# Design review of an antibody Fv against a Halobellus limi ThiS family protein

The target is a ThiS family protein from Halobellus limi.

Target sequence: MDVTVYGPLRSATGGKRVSVDFEGGTVRDAVDAVVAAYPRAEGHLFGDDGRLASSVRLAVDGTAAEPDDPCPADASLSIHPAMRGG

Starting Fv: VH: EVQLQESGPGLAKPSQTLSLTCSVTGSSITRIHLNWIRKFPGNKLEYMGYISARGYTYYNPSLKSQISITRDTSKNHYYLQLNSVTTEDTATYYCARDKKGTYVLDVWGTGTTVTVSS VL: DIVLTQSPASLPVSLGQRATISCRASKSDDDDGADDYHWYQQKPGQPPKPLIYLVSNLASGVPARFSGSGSGTDFTLNIHPVEEEDAATYYCQHYWAQLITFGGGTKLEIK

Predicted structure:
Amino acid sequence: MDVTVYGPLRSATGGKRVSVDFEGGTVRDAVDAVVAAYPRAEGHLFGDDGRLASSVRLAVDGTAAEPDDPCPADASLSIHPAMRGG
Amino acid sequence: EVQLQESGPGLAKPSQTLSLTCSVTGSSITRIHLNWIRKFPGNKLEYMGYISARGYTYYNPSLKSQISITRDTSKNHYYLQLNSVTTEDTATYYCARDKKGTYVLDVWGTGTTVTVSS
Amino acid sequence: DIVLTQSPASLPVSLGQRATISCRASKSDDDDGADDYHWYQQKPGQPPKPLIYLVSNLASGVPARFSGSGSGTDFTLNIHPVEEEDAATYYCQHYWAQLITFGGGTKLEIK
């Protein structure tokens, strides 16, 4: 699965565009696959409660998506993280 | 307040597996991103790797064939294993929490010194 | 792979003077908008403690006589005025693509 990341998330992935192994599922499952490949991305995406932060914006194949939406294995995922915390 | 404390054997022989523990108080380790760092004689620091709050690991490529980082959430402990050690692995070993969003290592343990010698 | 070169390795300084410590990266990541450089102080028998995070931000409890600056490949820690308690080893750190890299350290000594 091709993933495009924005803002400070690029420091965690080491680039704007990355590829991760993903077998399909929900958008949440796809985000979990990104964190499995790039564990430091977790701090930009999830709150202390273990939930995806409400400020994170997701798109699947260019269309805005919610965490429970379906995400095919060969989709393109875009992730706009919460702003860098201080 | 989060506190970290390393413990280990103090002494190891070449070719052995080194096993270290990081004990955590003041928070559940399910909320912590934990890093292992070592300081060699001569004061050089080397980043070893980490385990995320969800249990995902990353290892420094220089150590990838030797290192394993695990945890036990019921004991609130982290574990470092380093296989096939040599005298070059003589160091003070630290566990350290990174601060969310910045990845600064804001809380460190006191360190445990391991000497690898025949 | 990024390499951090600190200079000088040893820095003798008189009380009340300025200490300047350099950290140079082997390559830049400026175009990605990441300034993931930190500074640590380590005194004998103690673990490292954060001084500066994200180039120029003071960590909690760090006195204002510490400052950080830099961009691209060149980063600087300044201490002015130097006090006796500043005798320590100082490390720069870089973070990128999951890897943390440390500089070789600078030992500050009061002469």

The site on the target includes a helical patch around Arg10 and Ser11, a largely helical stretch from Asp32 to His44, the loop that follows, and the C-terminal tail around Arg84. Binder residues are marked VH or VL, and unmarked residues belong to the target. Numbering runs sequentially along each chain and follows no antibody scheme. All structures and effects on binding described here are computed predictions, not laboratory measurements.

## CDR-L3, CDR-L1 and CDR-H2 along the helices

The first variant is VL A97W, at an alanine whose backbone hydrogen bonds to the backbone of Ser11. Frankly, the modelled mutant looks like a step backward from the starting design. It has no reliable pose, so crowding by the large indole is only a possible explanation.

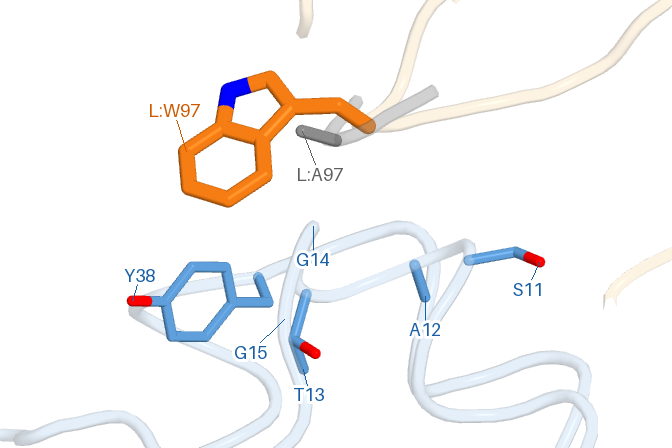
VL A97W near Ser11, Gly14 and Tyr38, with the old side chain in gray, the new one in orange and target residues in blue. Each close-up shows one of several predicted models, with close polar atoms joined by dashes; the description keeps to bonds found in a majority of the models.

VL Q98F replaces a glutamine that lies against Tyr38 and hydrogen bonds to Arg40 through its own backbone. For this variant, predicted binding is far lower. The complex cannot be placed with confidence, though a rigid, nonpolar ring may be a poor substitute for a flexible amide here.

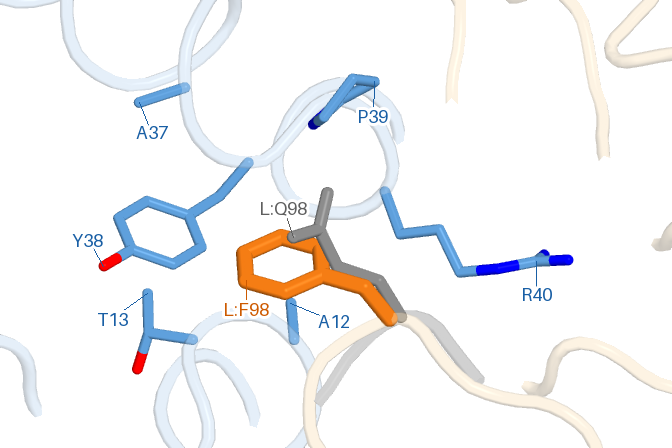
VL Q98F, laid onto the earlier design's pose, with Ala12, Tyr38 and Arg40.

VL D32E/L54G lengthens an aspartate that forms a salt bridge and a backbone hydrogen bond with Arg10, and removes a leucine resting on Arg84. In the model, the pair appears neutral, and it is not kept. VL Glu32 retains the salt bridge, while VL Gly54 makes no lasting contact, suggesting that the leucine's packing is dispensable in this pairing.

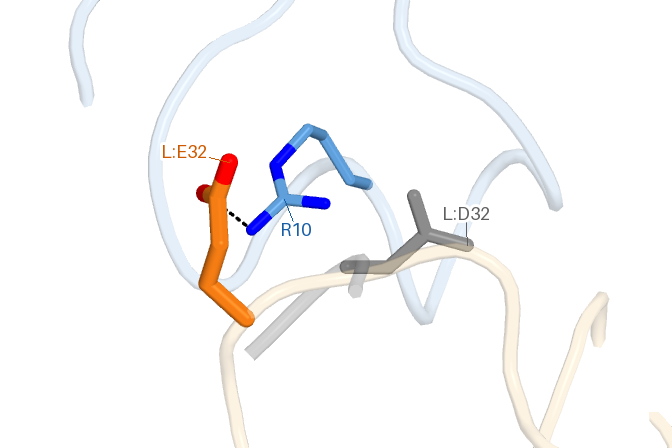
VL D32E beside Arg10.

VH R54V/VL A97S changes the alanine bonded to Ser11 along with an arginine that forms salt bridges with Asp32 and Glu42, touches Phe46 and bonds to the Gly50 backbone. The replacements render the Fv a weaker predicted binder. No trustworthy pose emerges. Losing a positive charge between two acids is a plausible cause, but the serine may contribute.

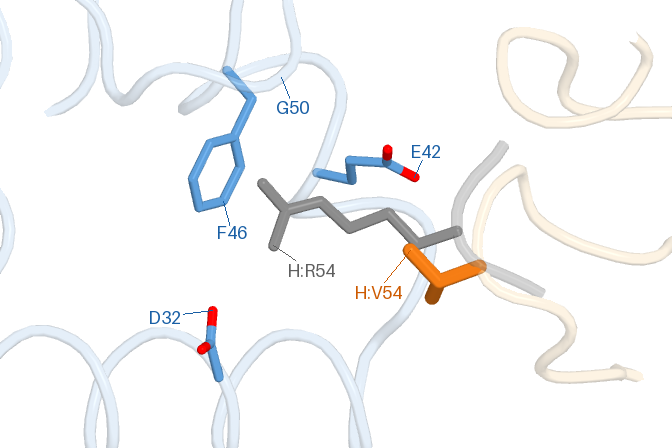
VH R54V with Asp32, Glu42, Phe46 and Gly50.

VH Y56N/VL W96M replaces two aromatics: the tyrosine covers Val35, Ala36 and Pro39, and the tryptophan lies over Arg10, Ser11 and Gly14. If both replacements are made, binding is expected to be much poorer. The new geometry is uncertain. Broad rings probably cover these helical surfaces better than slimmer side chains, although either replacement could account for the drop.

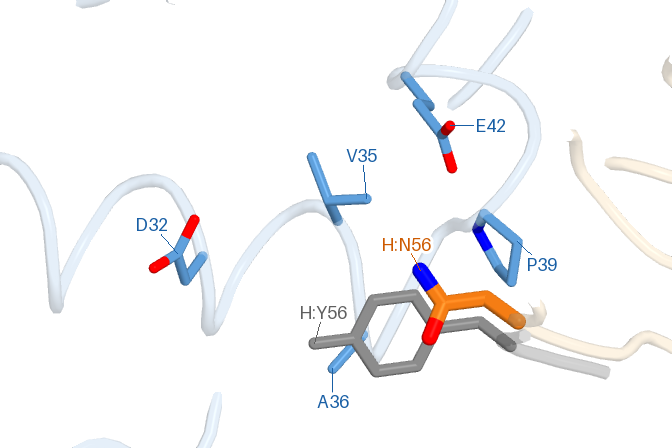
VH Y56N facing Val35, Ala36 and Pro39.

VL D36F/Y95I alters an aspartate that bonds to Ser11 and pairs with Arg84, plus a tyrosine touching Ser11, Ala12 and Arg40. As modelled, the mutant looks like a wash, and the starting design remains the running best. VL Phe36 rests on Ser11, while VL Ile95 has no persistent partner. The contacts do not explain why these losses cost so little.

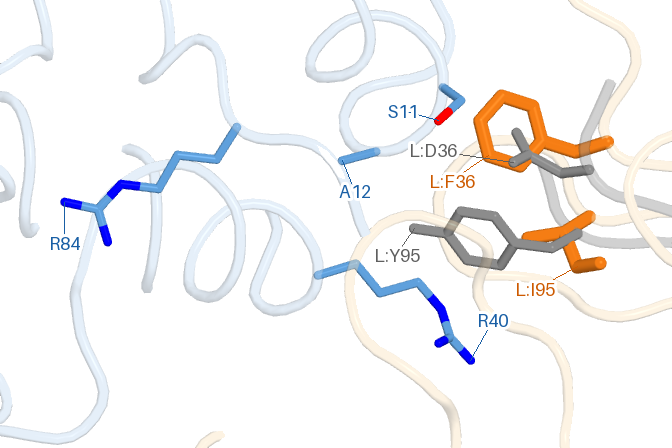
VL D36F/Y95I with Ser11, Ala12, Arg40 and Arg84.

## The heavy-chain loops from Pro39 to the tail

In VH G101R/VL D36E, the old glycine only grazes His44 and Arg84, and the aspartate engages Ser11 and Arg84. For this pair, computed binding is higher, and it becomes the running best. VH Arg101 hydrogen bonds to the backbones of Gly43 and Met83 and lies against His44 and Arg84. VL Glu36 keeps both polar interactions and adds packing against Ser11, while VL Asp30 gains a salt bridge with Arg10. Longer side chains may span gaps here, though neither replacement can be credited alone.

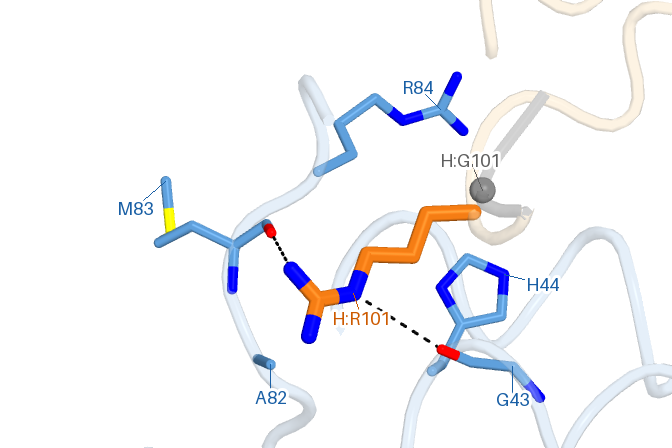
VH G101R among Gly43, His44, Met83 and Arg84.

VH Y58D replaces a tyrosine with no consistent target contact. According to the prediction, it appears to boost binding, and it is carried forward. VH Asp58 touches Pro39, the VH Ala53 backbone bonds to Glu42, and VL Gln98 gains hydrogen bonds with Ala12 and Arg40. Some contacts disappear, including the VH Tyr50 bond to Arg40 and the VL Asp30 salt bridge. The smaller residue may let the surrounding loops settle differently.

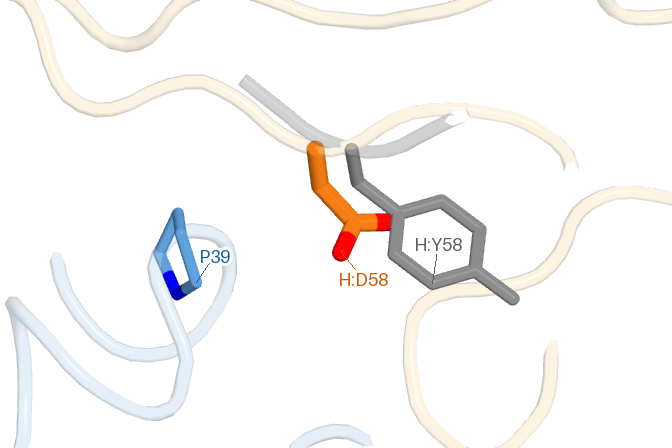
VH Y58D beside Pro39.

VH H33F exchanges a histidine lying against Glu42 for a nonpolar ring. This renders the Fv less potent in predicted binding than the running best. VH Phe33 still touches Glu42, but hydrogen bonds shift across the interface, and the one from VH Ala53 to Glu42 is lost. A polar ring may be the better neighbor for this acid.

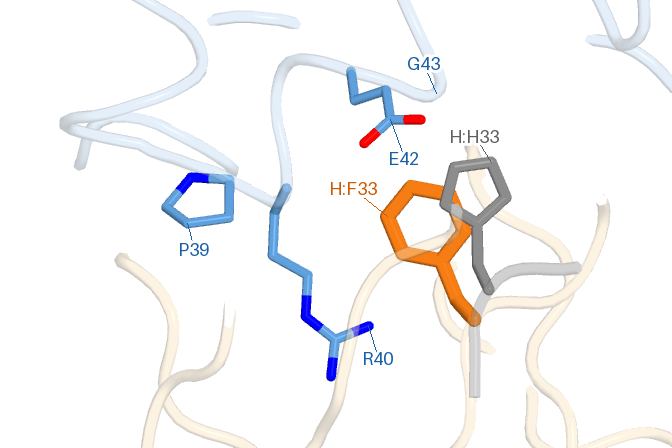
VH H33F with Pro39, Arg40, Glu42 and Gly43.

## Arg40 and the rim of the site

VL E36D/Q98N shortens two side chains. The glutamate engages Ser11 and Arg84, while the glutamine bonds to the backbones of Ala12 and Arg40 and rests against Tyr38 and Arg40. If both are shortened, predicted binding is far poorer. VL Asp36 keeps its polar contacts, but VL Asn98 retains only packing against Arg40. The shorter amide probably cannot reach its partners, although reverting VL position 36 may also matter.

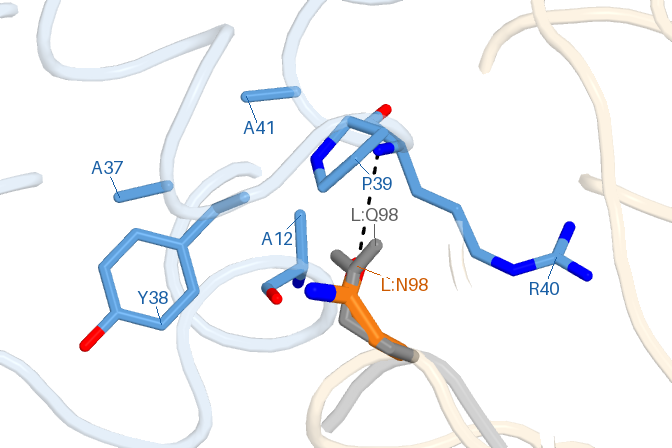
VL Q98N with Ala12, Tyr38 and Arg40.

VH R31K replaces an arginine that scarcely reaches Asp48. The modelled mutant looks no better or worse, and it is set aside. VH Lys31 does rest against Asp48, but a swap that preserves charge at the rim seems to matter little.

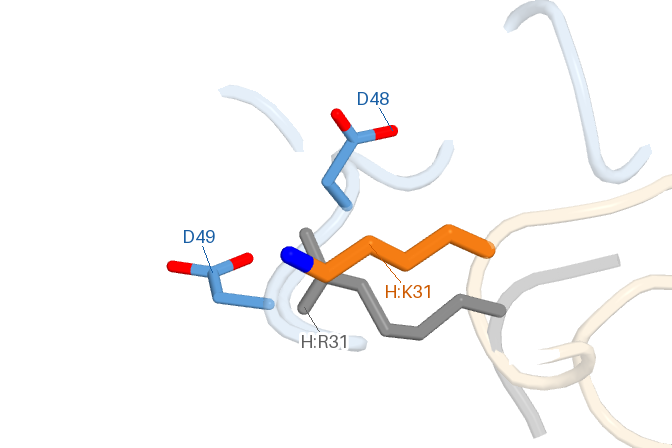
VH R31K near Asp48 and Asp49.

VH D98K/VL Q98E changes the aspartate that forms a salt bridge with Arg40 and the glutamine bonded to the Ala12 and Arg40 backbones. For this combination, computed binding is much lower. VH Lys98 puts positive charge beside Arg40, and VH Arg54 now sits near Arg28. VL Glu98 keeps its packing but loses the hydrogen bonds, consistent with a carboxylate being unable to donate to backbone carbonyls. Repulsion and lost bonding could both contribute.

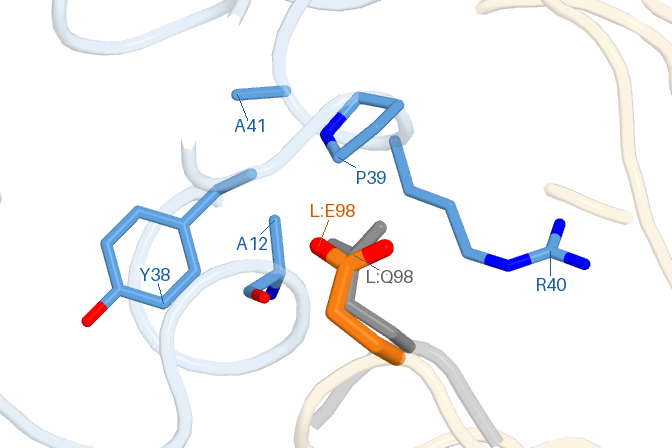
VL Q98E with Ala12, Tyr38, Arg40 and Ala41.

VL Y53F removes the hydroxyl from a framework tyrosine touching Gly86. In the prediction, it appears neutral, and the tyrosine stays. VL Phe53 has no stable contact, suggesting that the very tip of the tail contributes little.

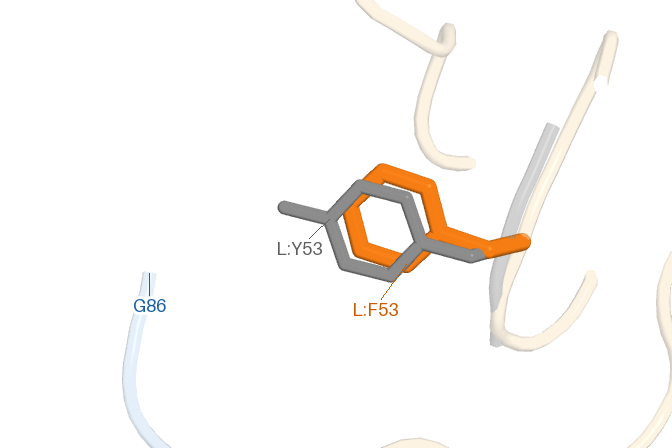
VL Y53F beside Gly86.

## CDR-H3, CDR-L3 and their neighboring loops

VH A53L/T102S changes the alanine whose backbone bonds to Glu42 and a threonine that brushes Arg84, Gly85 and Gly86. Together they render the Fv a far weaker predicted binder. VH Leu53 keeps the bond and adds packing on Glu42, while VH Ser102 hardly meets Arg84. However, VH His33 loses contact with Glu42, VH Tyr103 loses its bond to His44, and the VL Gln98 backbone loses its bond to Arg40. The leucine may displace its neighbors, though its effect is not isolated.

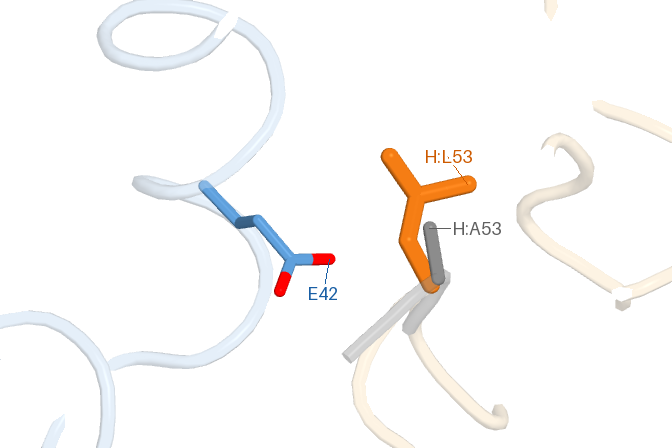
VH A53L beside Glu42.

VH T102V/Y103D replaces the same threonine and a tyrosine that lies against and hydrogen bonds to both Arg40 and His44. If these replacements are made, binding is expected to be better, and the variant becomes the running best. VH Val102 rests on Arg84, and VH Asp103 keeps a bond to His44. VH Arg101 trades packing on His44 for Ala82, and VL Tyr95 gains a bond to the Ala12 backbone. Valine may suit the aliphatic stem of Arg84, and an acid may suit the surroundings of Arg40 and His44, but their shares are unknown.

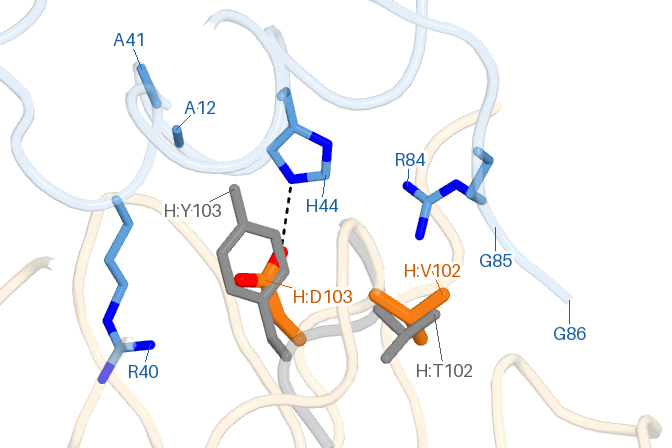
VH T102V/Y103D with Arg40, His44 and Arg84.

VH K100L/VL Y95E replaces a lysine paired with Asp48 and a tyrosine that touches Ser11 and Arg40 and bonds to Ala12. For this pair, predicted binding holds steady, and neither is kept. VH Leu100 rests on Gly43, VL Glu95 forms a salt bridge with Arg40, and VL Glu36 loses its bond to Ser11. The gains and losses may simply cancel.

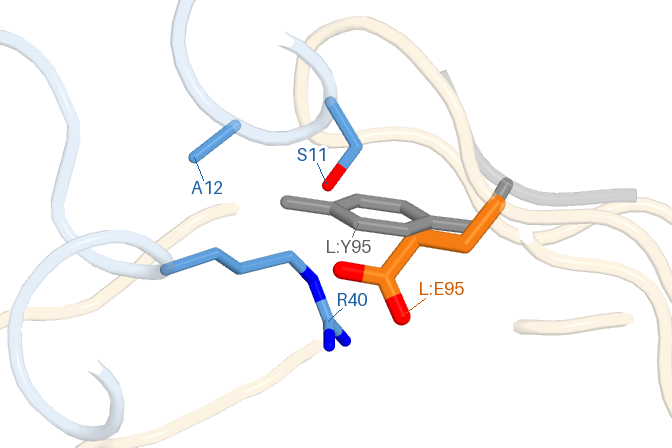
VL Y95E with Ser11, Ala12 and Arg40.

VH H33N/VL Y95F changes the histidine against Glu42 and the tyrosine bonded to Ala12. Per the model, the pair appears to compromise binding. VH Asn33 only skims Glu42 and Gly43, while VL Phe95 packs without the hydrogen bond. Since other variants at VL position 95 are tolerated, losing the histidine is the likelier cause, though this remains an inference.

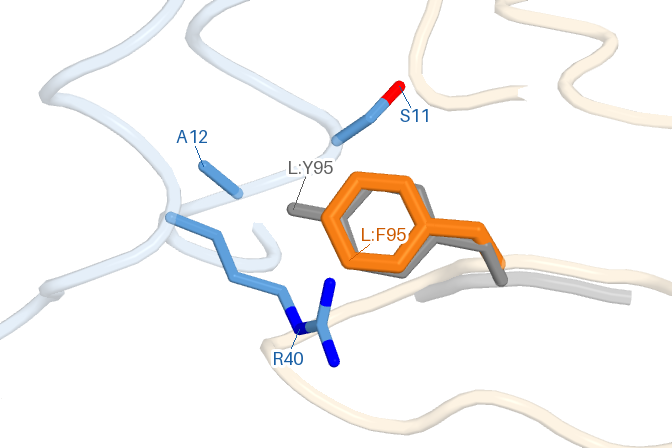
VL Y95F with Ser11, Ala12 and Arg40.

VL G33S/A97K replaces a glycine with no regular contact and the alanine bonded to Ser11. This renders the Fv neither more nor less potent in predicted binding, so the running best stands. VL Ser33 grazes Arg10, and VL Lys97 preserves the backbone bond while touching Gly14. A flexible chain may fit here where a bulky indole does not.

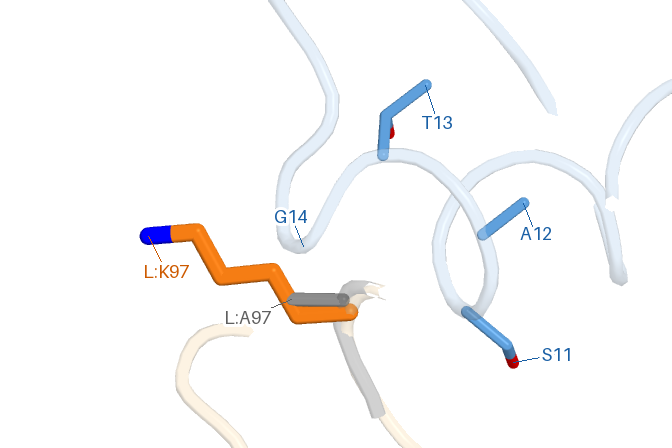
VL A97K with Ser11, Ala12, Thr13 and Gly14.

## The whole interface

The overall best design carries VH Y58D/G101R/T102V/Y103D and VL D36E. Its predicted binding is far better than that of the starting Fv, and its interface is modelled with confidence.

Final Fv: VH: EVQLQESGPGLAKPSQTLSLTCSVTGSSITRIHLNWIRKFPGNKLEYMGYISARGYTDYNPSLKSQISITRDTSKNHYYLQLNSVTTEDTATYYCARDKKRVDVLDVWGTGTTVTVSS VL: DIVLTQSPASLPVSLGQRATISCRASKSDDDDGADEYHWYQQKPGQPPKPLIYLVSNLASGVPARFSGSGSGTDFTLNIHPVEEEDAATYYCQHYWAQLITFGGGTKLEIK

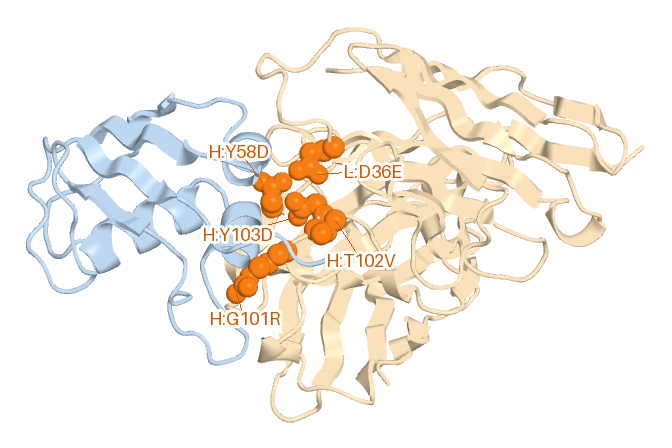
The final complex, with the target in pale blue, the binder in pale orange and side chains that differ from the start as orange spheres.

The predictions favor a binder built around Arg40, with an acid at VH Asp98, hydrogen bonds from VH Asn35 and VH Tyr47, and packing from VH Tyr50 and VL Ile100. VL Gln98 appears to supply the length and donor chemistry needed to reach the target's backbone, and every variant replacing it fares far worse. Near Glu42 and Asp32, they favor VH His33, a small VH Ala53 and a positive VH Arg54. The rings of VH Tyr56 and VL Trp96 cover the helical faces.

Also favored are a small acid at VH position 58, arginine, valine and aspartate at VH positions 101 to 103, and glutamate at VL position 36, although much of this evidence comes from paired replacements. VH position 31 and VL position 53 tolerate conservative changes. The predictions argue against positive charge beside Arg40, a bulky ring at VL position 97 or 98, and removing both aromatic covers at once.